The target was the TfoX C-terminal domain-containing protein from Methanimicrococcus.

Target sequence: MGCCKKKIQNQNAERKQNTESKQNALSAEIEKLEDMPNIGKVVAEKLREVGIETPDQLRAAGSREALLRLRERDSGACLSMLCGLEGAICGVRWHDLPEETKAELKFFHKNLE

Starting minibinder sequence: GKVEITLPGNPYKFYMTEKELKKLLKDQGIDVKPENVELVMLDFDKDRDMFYVSVVEKDVEGAFKEVRVKRKSKKGKKIKKIYIKLLKQQ

Backbone model:
């Protein structure tokens, strides 16, 4: 299970009720694929080539679907890339992923034949 | 033969010899037989100033065996040498 989904849903309980803020979200300008953990320039470019251009798009696609798209263009997509993508989605370095998550990613990747 | 090694965030695949793998496992105290290793992943976390070595075993269910090593330690200096040597492959 994705470790980050539960925390995101708790924030929905404080929905915005009035939207007219004078300060625009400069945070949108700093949220690029390269700003995510585990994602460097080369991986970010590869993601853009397969239609995953923003962190929100990566979060929506999920690590497994993202890897499958990358694999269609480059057969070198590997387990370490899958782990990095999941960590990026969860907002952590991949080695901080729960052990159960790492095991599930390993199982998924092993069955890509 | 050669054993595959990857650096997360770097899409290039690297290789080390079985002799180099045996030394890495011994030096880092990783309890895995060299013949049972499918993949090694090396990572550096600059925020924690630590190396991570993760070993994927053949035909073993569950997660990876992993050690976390301070960069400036004796074990960390050995990992740094491996890191540099791998980068010379490409």
């Amino acid at each position: 299970m994705g470790c980050c989904k539960k925390k995101i849903q708790n924030q929905n309980a404080e929905r915005k009720q009035n939207t007219e803020s004078k300060q625009n979200a400069l945070s949108a300008e700093i949220e690029k694929l390269e700003d995510m953990p585990n994602i460097g320039k080369v991986v970010a470019e590869k993601l853009r080539e397969v239609g995953i251009e923003t962190p929100d798009q990566l979060r929506a696609a999920g690590s497994r679907e993202a890897l499958l798209r990358l694999r269609e263009r480059d057969s070198g997509a590997c387990l370490s890339m899958l782990c990095g993508l999941e960590g990026a989605i969860c907002g952590v370095r991949w080695h901080d992923l729960p052990e159960e998550t790492k095991a599930e990613l390993k199982f998924f990747h092993k069955n890509l034949e | 033969g050669k054993v595959e090694i990857t650096l997360p965030g770097n899409p290039y695949k690297f290789y080390m010899t079985e002799k180099e793998l045996k030394k890495l496992l011994k030096d880092q105290g990783i309890d895995v037989k060299p013949e049972n290793v499918e993949l090694v992943m090396l990572d550096f976390d600059k925020d924690r100033d630590m190396f991570y070595v993760s070993v994927v075993e053949k035909d073993v269910e569950g997660a990876f065996k992993e050690v976390r090593v301070k960069r400036k330690s004796k074990k960390g200096k050995k990992i740094k040498k491996i890191y540099i040597k791998l980068l010379k492959q490409q």

All structures and outcomes described here were computed from predicted models of the interface, and none was measured.

## Trial 1: K13D and D43V

In the starting design, the first baseline, binder Lys13 rested against target Gly76. Binder Asp43 formed a salt bridge with target Arg93, hydrogen-bonded to Trp94 and touched His95. Predicted binding by the K13D/D43V variant trailed far behind that of the baseline. The variant could not be placed reliably on the target. Losing the charge pair with Arg93 was a plausible cause, though K13D may have contributed.

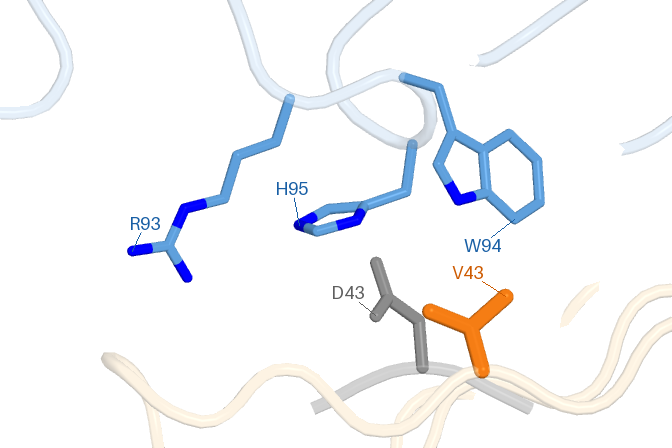
The D43V swap beside target Arg93, Trp94 and His95, with the old side chain gray, the new one orange and target residues blue. Each close-up shows one of several predicted models, with close polar atoms joined by dashes; the description keeps to bonds found in a majority of the models.

## Trial 2: G1V and P11L

Binder Gly1 had no stable contact with the target, while Pro11 lay against target Val42 and Lys46. With G1V and P11L, predicted binding improved, and this variant became the baseline. Val1 stayed out of the interface, Leu11 met target Ser80 and Met81, and binder Asn10 took over the contact with Val42. Elsewhere, binder Lys13 gained a hydrogen bond to the target's Gly76 backbone and binder Met41 reached Leu79, while target Trp94 lost its contact with Pro8 and its hydrogen bond from Asp43. The gain may have come from this broader resettling.

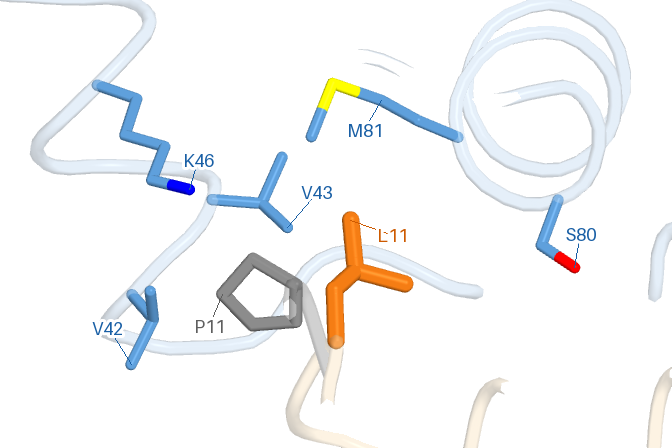
The P11L swap with target Val42, Lys46, Ser80 and Met81.

## Trial 3: T6S, N10D and V56F

Binder Thr6 grazed target Ser80, Asn10 touched target Val42, and Val56 leaned on target Lys106. Computationally, the binder carrying T6S, N10D and V56F bound less favorably than the baseline. Ser6 made no lasting contact, Asp10 hydrogen-bonded to the target backbone from Gly40 to Val42, and Phe56 reached target Leu79 as well as Lys106. Binder Glu66 no longer lay against target His95. The added contacts apparently did not cover the cost of the swaps.

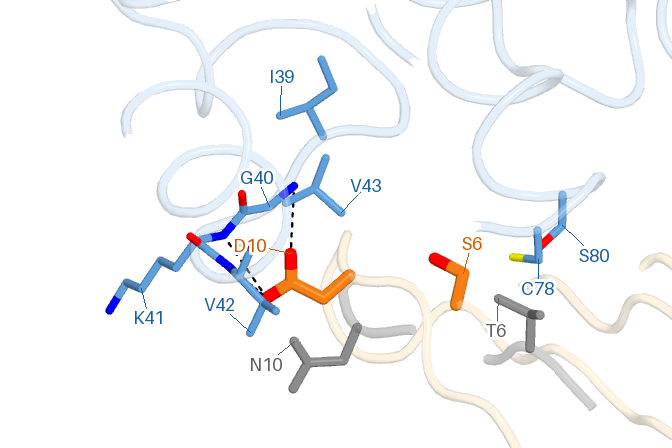
The N10D and T6S swaps with target Gly40, Lys41, Val42 and Ser80.

## Trial 4: N10D and V56F

This trial kept binder Thr6 and again replaced Asn10 and Val56, the partners of target Val42 and Lys106. Modelled binding by the N10D/V56F variant fell short of the baseline, so a loss did not require T6S. Asp10 hydrogen-bonded to the target backbone from Lys41 to Val43, but Phe56 traded Lys106 for Leu79. Binder Gly62 lost its backbone hydrogen bond to Lys106, and binder Phe64 parted from target Leu79 and Cys83, suggesting that the new ring displaced its neighbors.

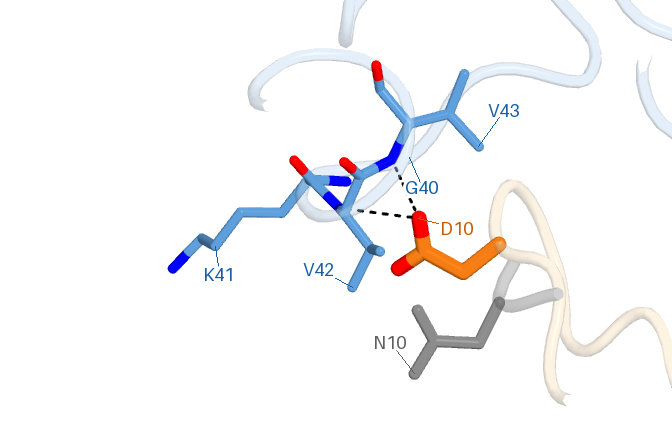
The N10D swap with target Gly40, Lys41, Val42 and Val43.

## Trial 5: G9T, S54D and V56A

Binder Gly9 brushed target Gly40 and Lys41, Ser54 just reached target Trp94 and His95, and Val56 met target Lys106. Under G9T, S54D and V56A, predicted binding suffered badly. No dependable complex emerged. Threonine may have strained a loop that needed glycine's flexibility, aspartate may have been costly to bury beside Trp94, or alanine may have left a gap.

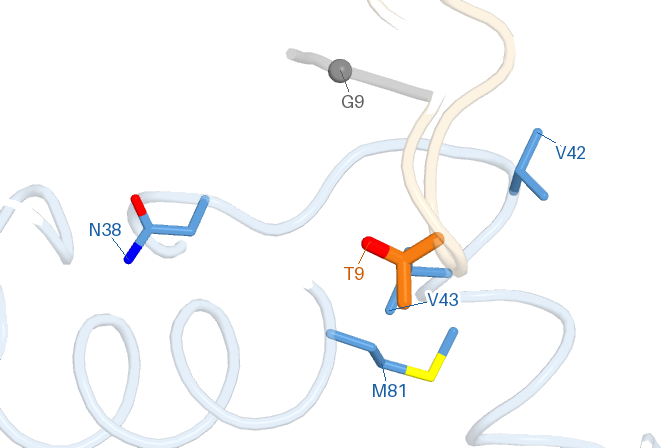
The G9T swap, overlaid on the baseline's pose, near target Asn38, Val42, Val43 and Met81.

## Trial 6: Q28L and V56F

Binder Gln28, in the first helix, had no regular target partner, whereas Val56, in the fourth strand, touched target Lys106. Computationally, the binder carrying Q28L and V56F bound far less favorably than the baseline. Leu28 found no partner either. Phe56 contacted target Leu79 and Lys106, while binder Met41 lost Leu79 and Phe64 lost Lys106. The ring again seemed to compete with existing contacts, although these changes did not clearly explain the size of the drop.

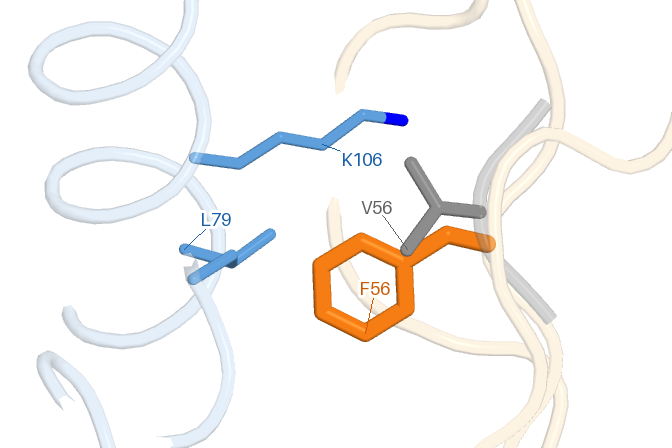
The V56F swap with target Leu79 and Lys106.

## Trial 7: K13L, Y52R and K58M

Binder Lys13 hydrogen-bonded to the backbone of target Gly76, Tyr52 lay against target His95, and Lys58 had no stable contact. Predicted binding by the K13L/Y52R/K58M variant lagged far behind the baseline, and its position on the target was uncertain. A leucine side chain could not supply the hydrogen bond, and arginine may have been a poor substitute for an aromatic ring beside His95.

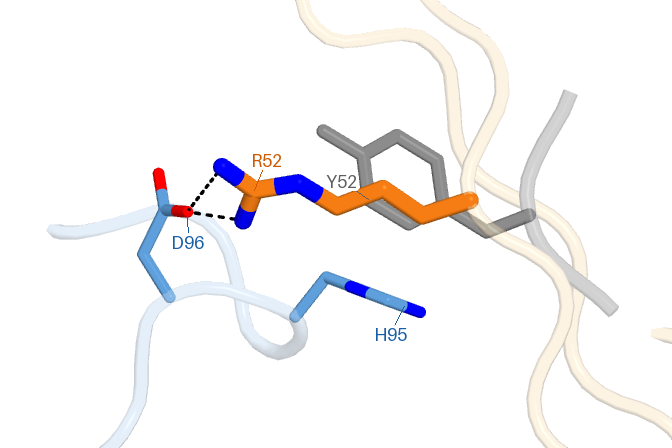
The Y52R swap with target His95 and Asp96.

## Trial 8: V40I, V56M and E66D

Binder Val40 made no consistent contact, and Val56 touched target Lys106. Binder Glu66 lay against target His95, hydrogen-bonded to it and paired with Lys102. With V40I, V56M and E66D, computed binding declined. Ile40 remained uninvolved, Met56 added target Leu79, and binder Asp43 regained its hydrogen bond to Trp94. Asp66 kept the salt bridge but lost His95 and sat near the like charge of target Glu99. The shorter acid probably lacked the necessary reach, though bulk at position 56 may also have mattered.

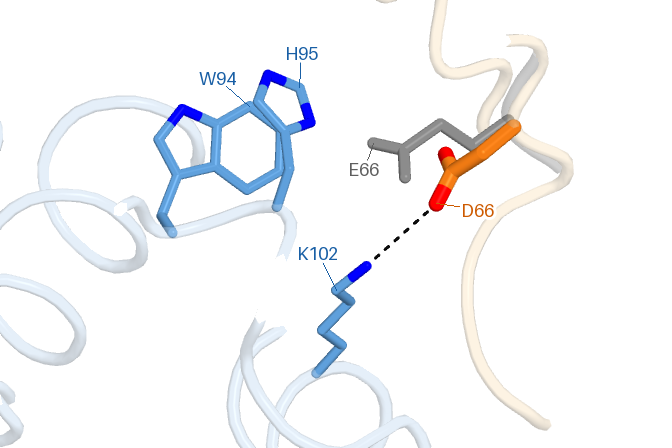
The E66D swap with target Trp94, His95 and Lys102.

## Trial 9: K13P, S54I and A63N

Binder Lys13 engaged target Gly76, Ser54 skimmed target Trp94 and His95, and Ala63 nestled against Glu99 and Ala103 of a target helix. In the calculations, the binder carrying K13P, S54I and A63N bound much less favorably than the baseline. No trustworthy arrangement was found. Proline may have disrupted the binder's second strand, and asparagine may have been too large for the space against the helix.

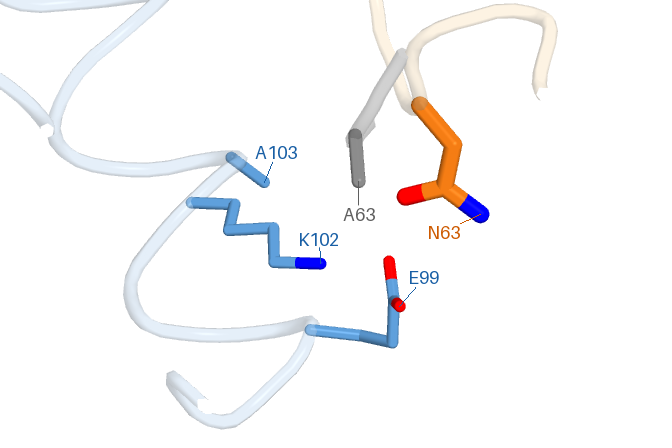
The A63N swap with target Glu99, Lys102 and Ala103.

## Trial 10: T6S and D49N

Binder Thr6 made only glancing contact with target Ser80, and Asp49 had no lasting partner on the target. Predicted binding by the T6S/D49N variant fell far below that of the baseline, with no reliable placement. Both swaps were chemically modest, and the contacts did not explain the result.

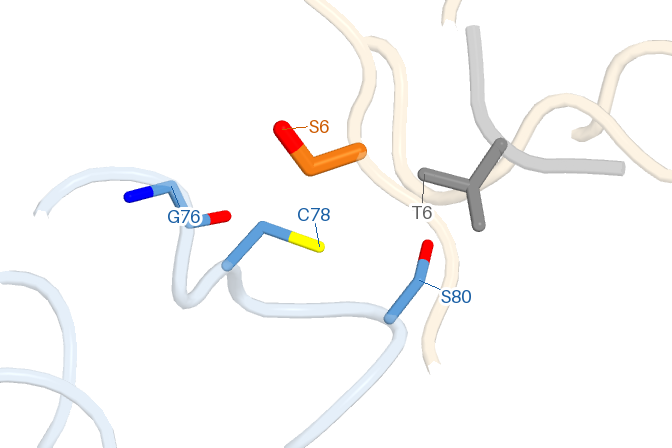
The T6S swap, overlaid on the baseline's pose, near target Gly76, Cys78 and Ser80.

## Trial 11: K13N and D43P

Binder Lys13 hydrogen-bonded to target Gly76, while Asp43 paired with target Arg93 and hydrogen-bonded to His95. With K13N and D43P, modelled binding deteriorated sharply, and the complex was poorly defined. Proline removed the charge facing Arg93 and may have distorted the third strand. As in the first trial, the accompanying swap at position 13 left the cause ambiguous.

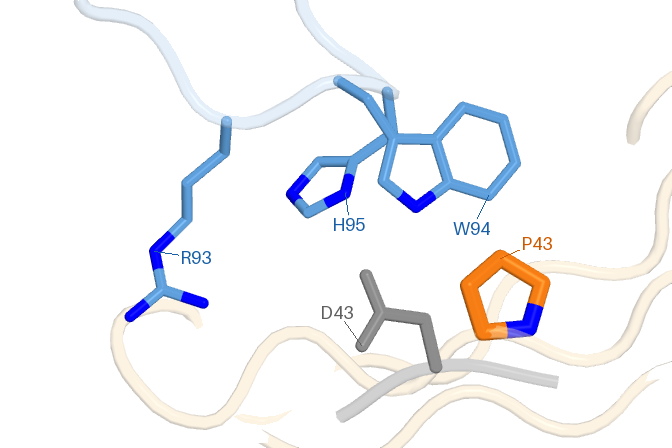
The D43P swap with target Arg93, Trp94 and His95.

## Trial 12: E38D and L39Q

Binder Glu38 lightly touched target Lys110, and Leu39 rested on target Leu79. Computationally, the binder carrying E38D and L39Q bound comparably to the baseline, which was retained. Asp38 lay near the like charge of target Glu113, and Gln39 only grazed Leu79. This suggested that the hydrophobic contact from position 39 contributed little.

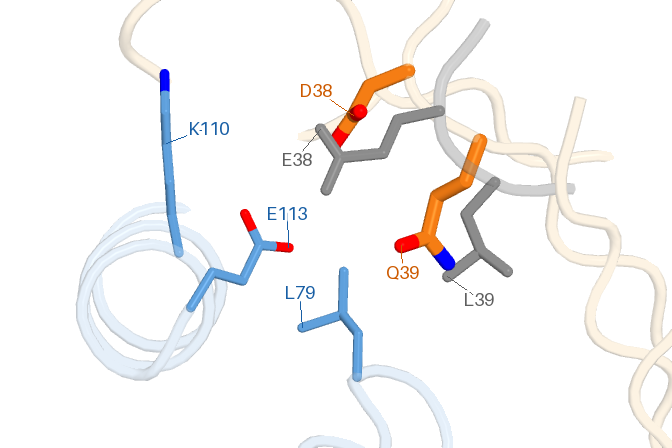
The L39Q and E38D swaps with target Leu79, Lys110 and Glu113.

## Trial 13: N10L, E38H and A63I

Binder Asn10 touched target Val42, Glu38 brushed target Lys110, and Ala63 fitted against target Glu99 and Ala103. Computed binding by the N10L/E38H/A63I variant trailed the baseline by a wide margin, and no clear binding mode appeared. Isoleucine, like asparagine earlier, may have overfilled position 63, although neither was tested alone.

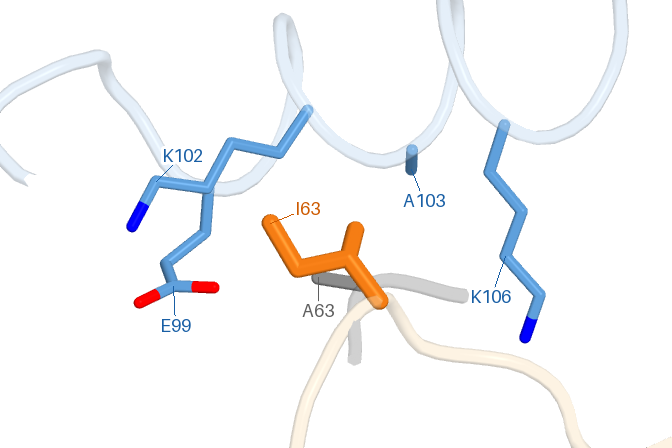
The A63I swap with target Glu99, Lys102, Ala103 and Lys106.

## Trial 14: L39M, D43N and E66K

Binder Leu39 contacted target Leu79, while Asp43 and Glu66 formed salt bridges with target Arg93 and Lys102, respectively, and both hydrogen-bonded to His95. Under L39M, D43N and E66K, predicted binding suffered severely. The variant had no credible placement. Neutralizing one acid and reversing the other's charge probably spoiled the match with the two basic target residues.

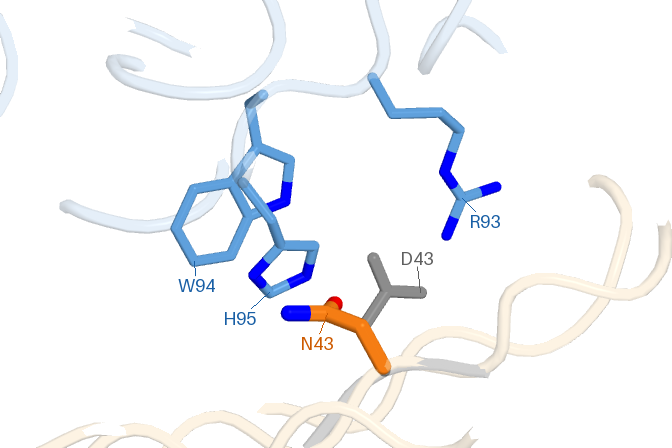
The D43N swap, overlaid on the baseline's pose, near target Arg93, Trp94 and His95.

## Trial 15: N10D, L11P and S54V

Binder Asn10 touched target Val42, Leu11 lay on target Ser80 and Met81, and Ser54 scarcely reached target Trp94 and His95. Computationally, the binder carrying N10D, L11P and S54V bound far more favorably than the baseline and replaced it.

Asp10 hydrogen-bonded to the backbone of target Lys41, Val42 and Val43, at the start of a helix, where free amide groups suit a negative side chain. Pro11 kept leucine's partners and added target Cys78, and Val54 settled against target Trp94. The binder backbone also gained hydrogen bonds from Gly9 to target Gly40 and from Ala63 to target Lys106. Helix capping and better nonpolar contact plausibly worked together. The same cap had not sufficed alongside V56F, and no single swap could be credited here.

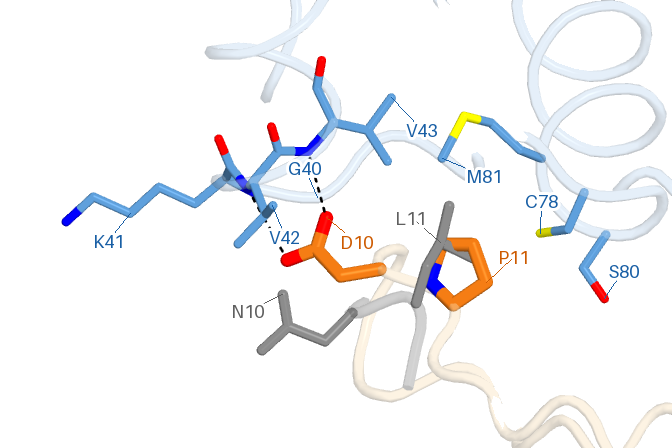
The L11P and N10D swaps with target Gly40 to Val43, Cys78, Ser80 and Met81.

## Trial 16: R48S and E61V

In the new baseline, binder Arg48 formed a salt bridge with target Asp96, and Glu61 skimmed target Lys106. Predicted binding by the R48S/E61V variant fell far short of the baseline, and its orientation was unresolved. Both swaps removed a loop charge near an opposite charge on the target, with the loss of the Arg48 salt bridge the more obvious suspect.

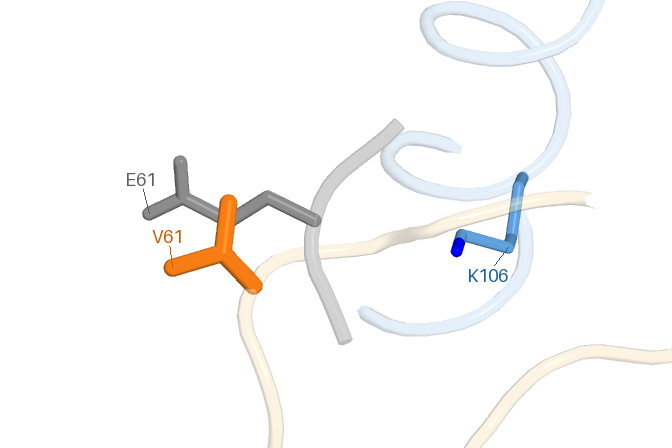
The E61V swap, overlaid on the baseline's pose, near target Lys106.

## Trial 17: E38G and R68K

Binder Glu38 sat near the like charge of target Glu113, while Arg68 paired with target Asp96 and hydrogen-bonded to the His95 backbone. With E38G and R68K, modelled binding weakened greatly, and no convincing complex formed. Lysine kept the charge but may have been unable to serve both partners as arginine's broad guanidinium group did. Glycine may also have loosened the third strand.

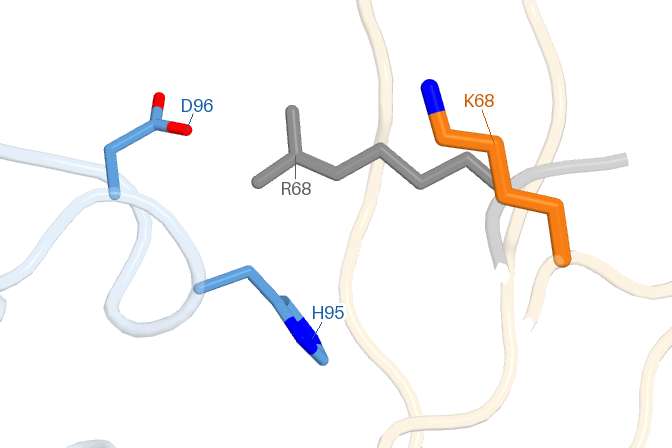
The R68K swap, overlaid on the baseline's pose, near target His95 and Asp96.

## The final design and what the predictions favored

The best design came from trial 15, with predicted binding far better than at the start. It carried G1V, N10D and S54V, position 11 having returned to proline.

Final sequence: VKVEITLPGDPYKFYMTEKELKKLLKDQGIDVKPENVELVMLDFDKDRDMFYVVVVEKDVEGAFKEVRVKRKSKKGKKIKKIYIKLLKQQ

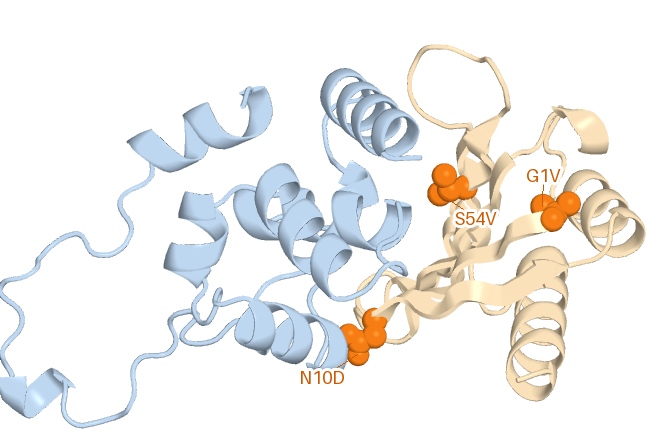
The final complex, with the target pale blue, the binder pale orange and the side chains that differ from the start as orange spheres.

The predictions favored a nonpolar center, with binder Met41, Val54 and Phe64 around target Trp94, and Met41 and Phe64 also covering Leu79. Nearby they favored Gly9, an aspartate at position 10 to cap the target helix beginning at Lys41, and Pro11 against target Cys78, Ser80 and Met81. Complementary charges completed the interface: binder Asp43 and Asp45 for target Arg93, Arg48 and Arg68 for target Asp96, and the longer acid Glu66 for target Lys102 and His95. Binder Tyr52 lay against His95 and Lys13 against target Gly76, while the loop backbone at Val60, Gly62 and Ala63 held target Lys106.

Because swaps always came in groups, the changes to avoid were inferences. The predictions disfavored variants that removed the acid at binder position 43, shortened or reversed Glu66, or replaced Lys13, Arg48 or Arg68. They also favored keeping a small alanine at position 63 and valine at position 56, where larger side chains reached target Leu79 but never appeared in an improved design.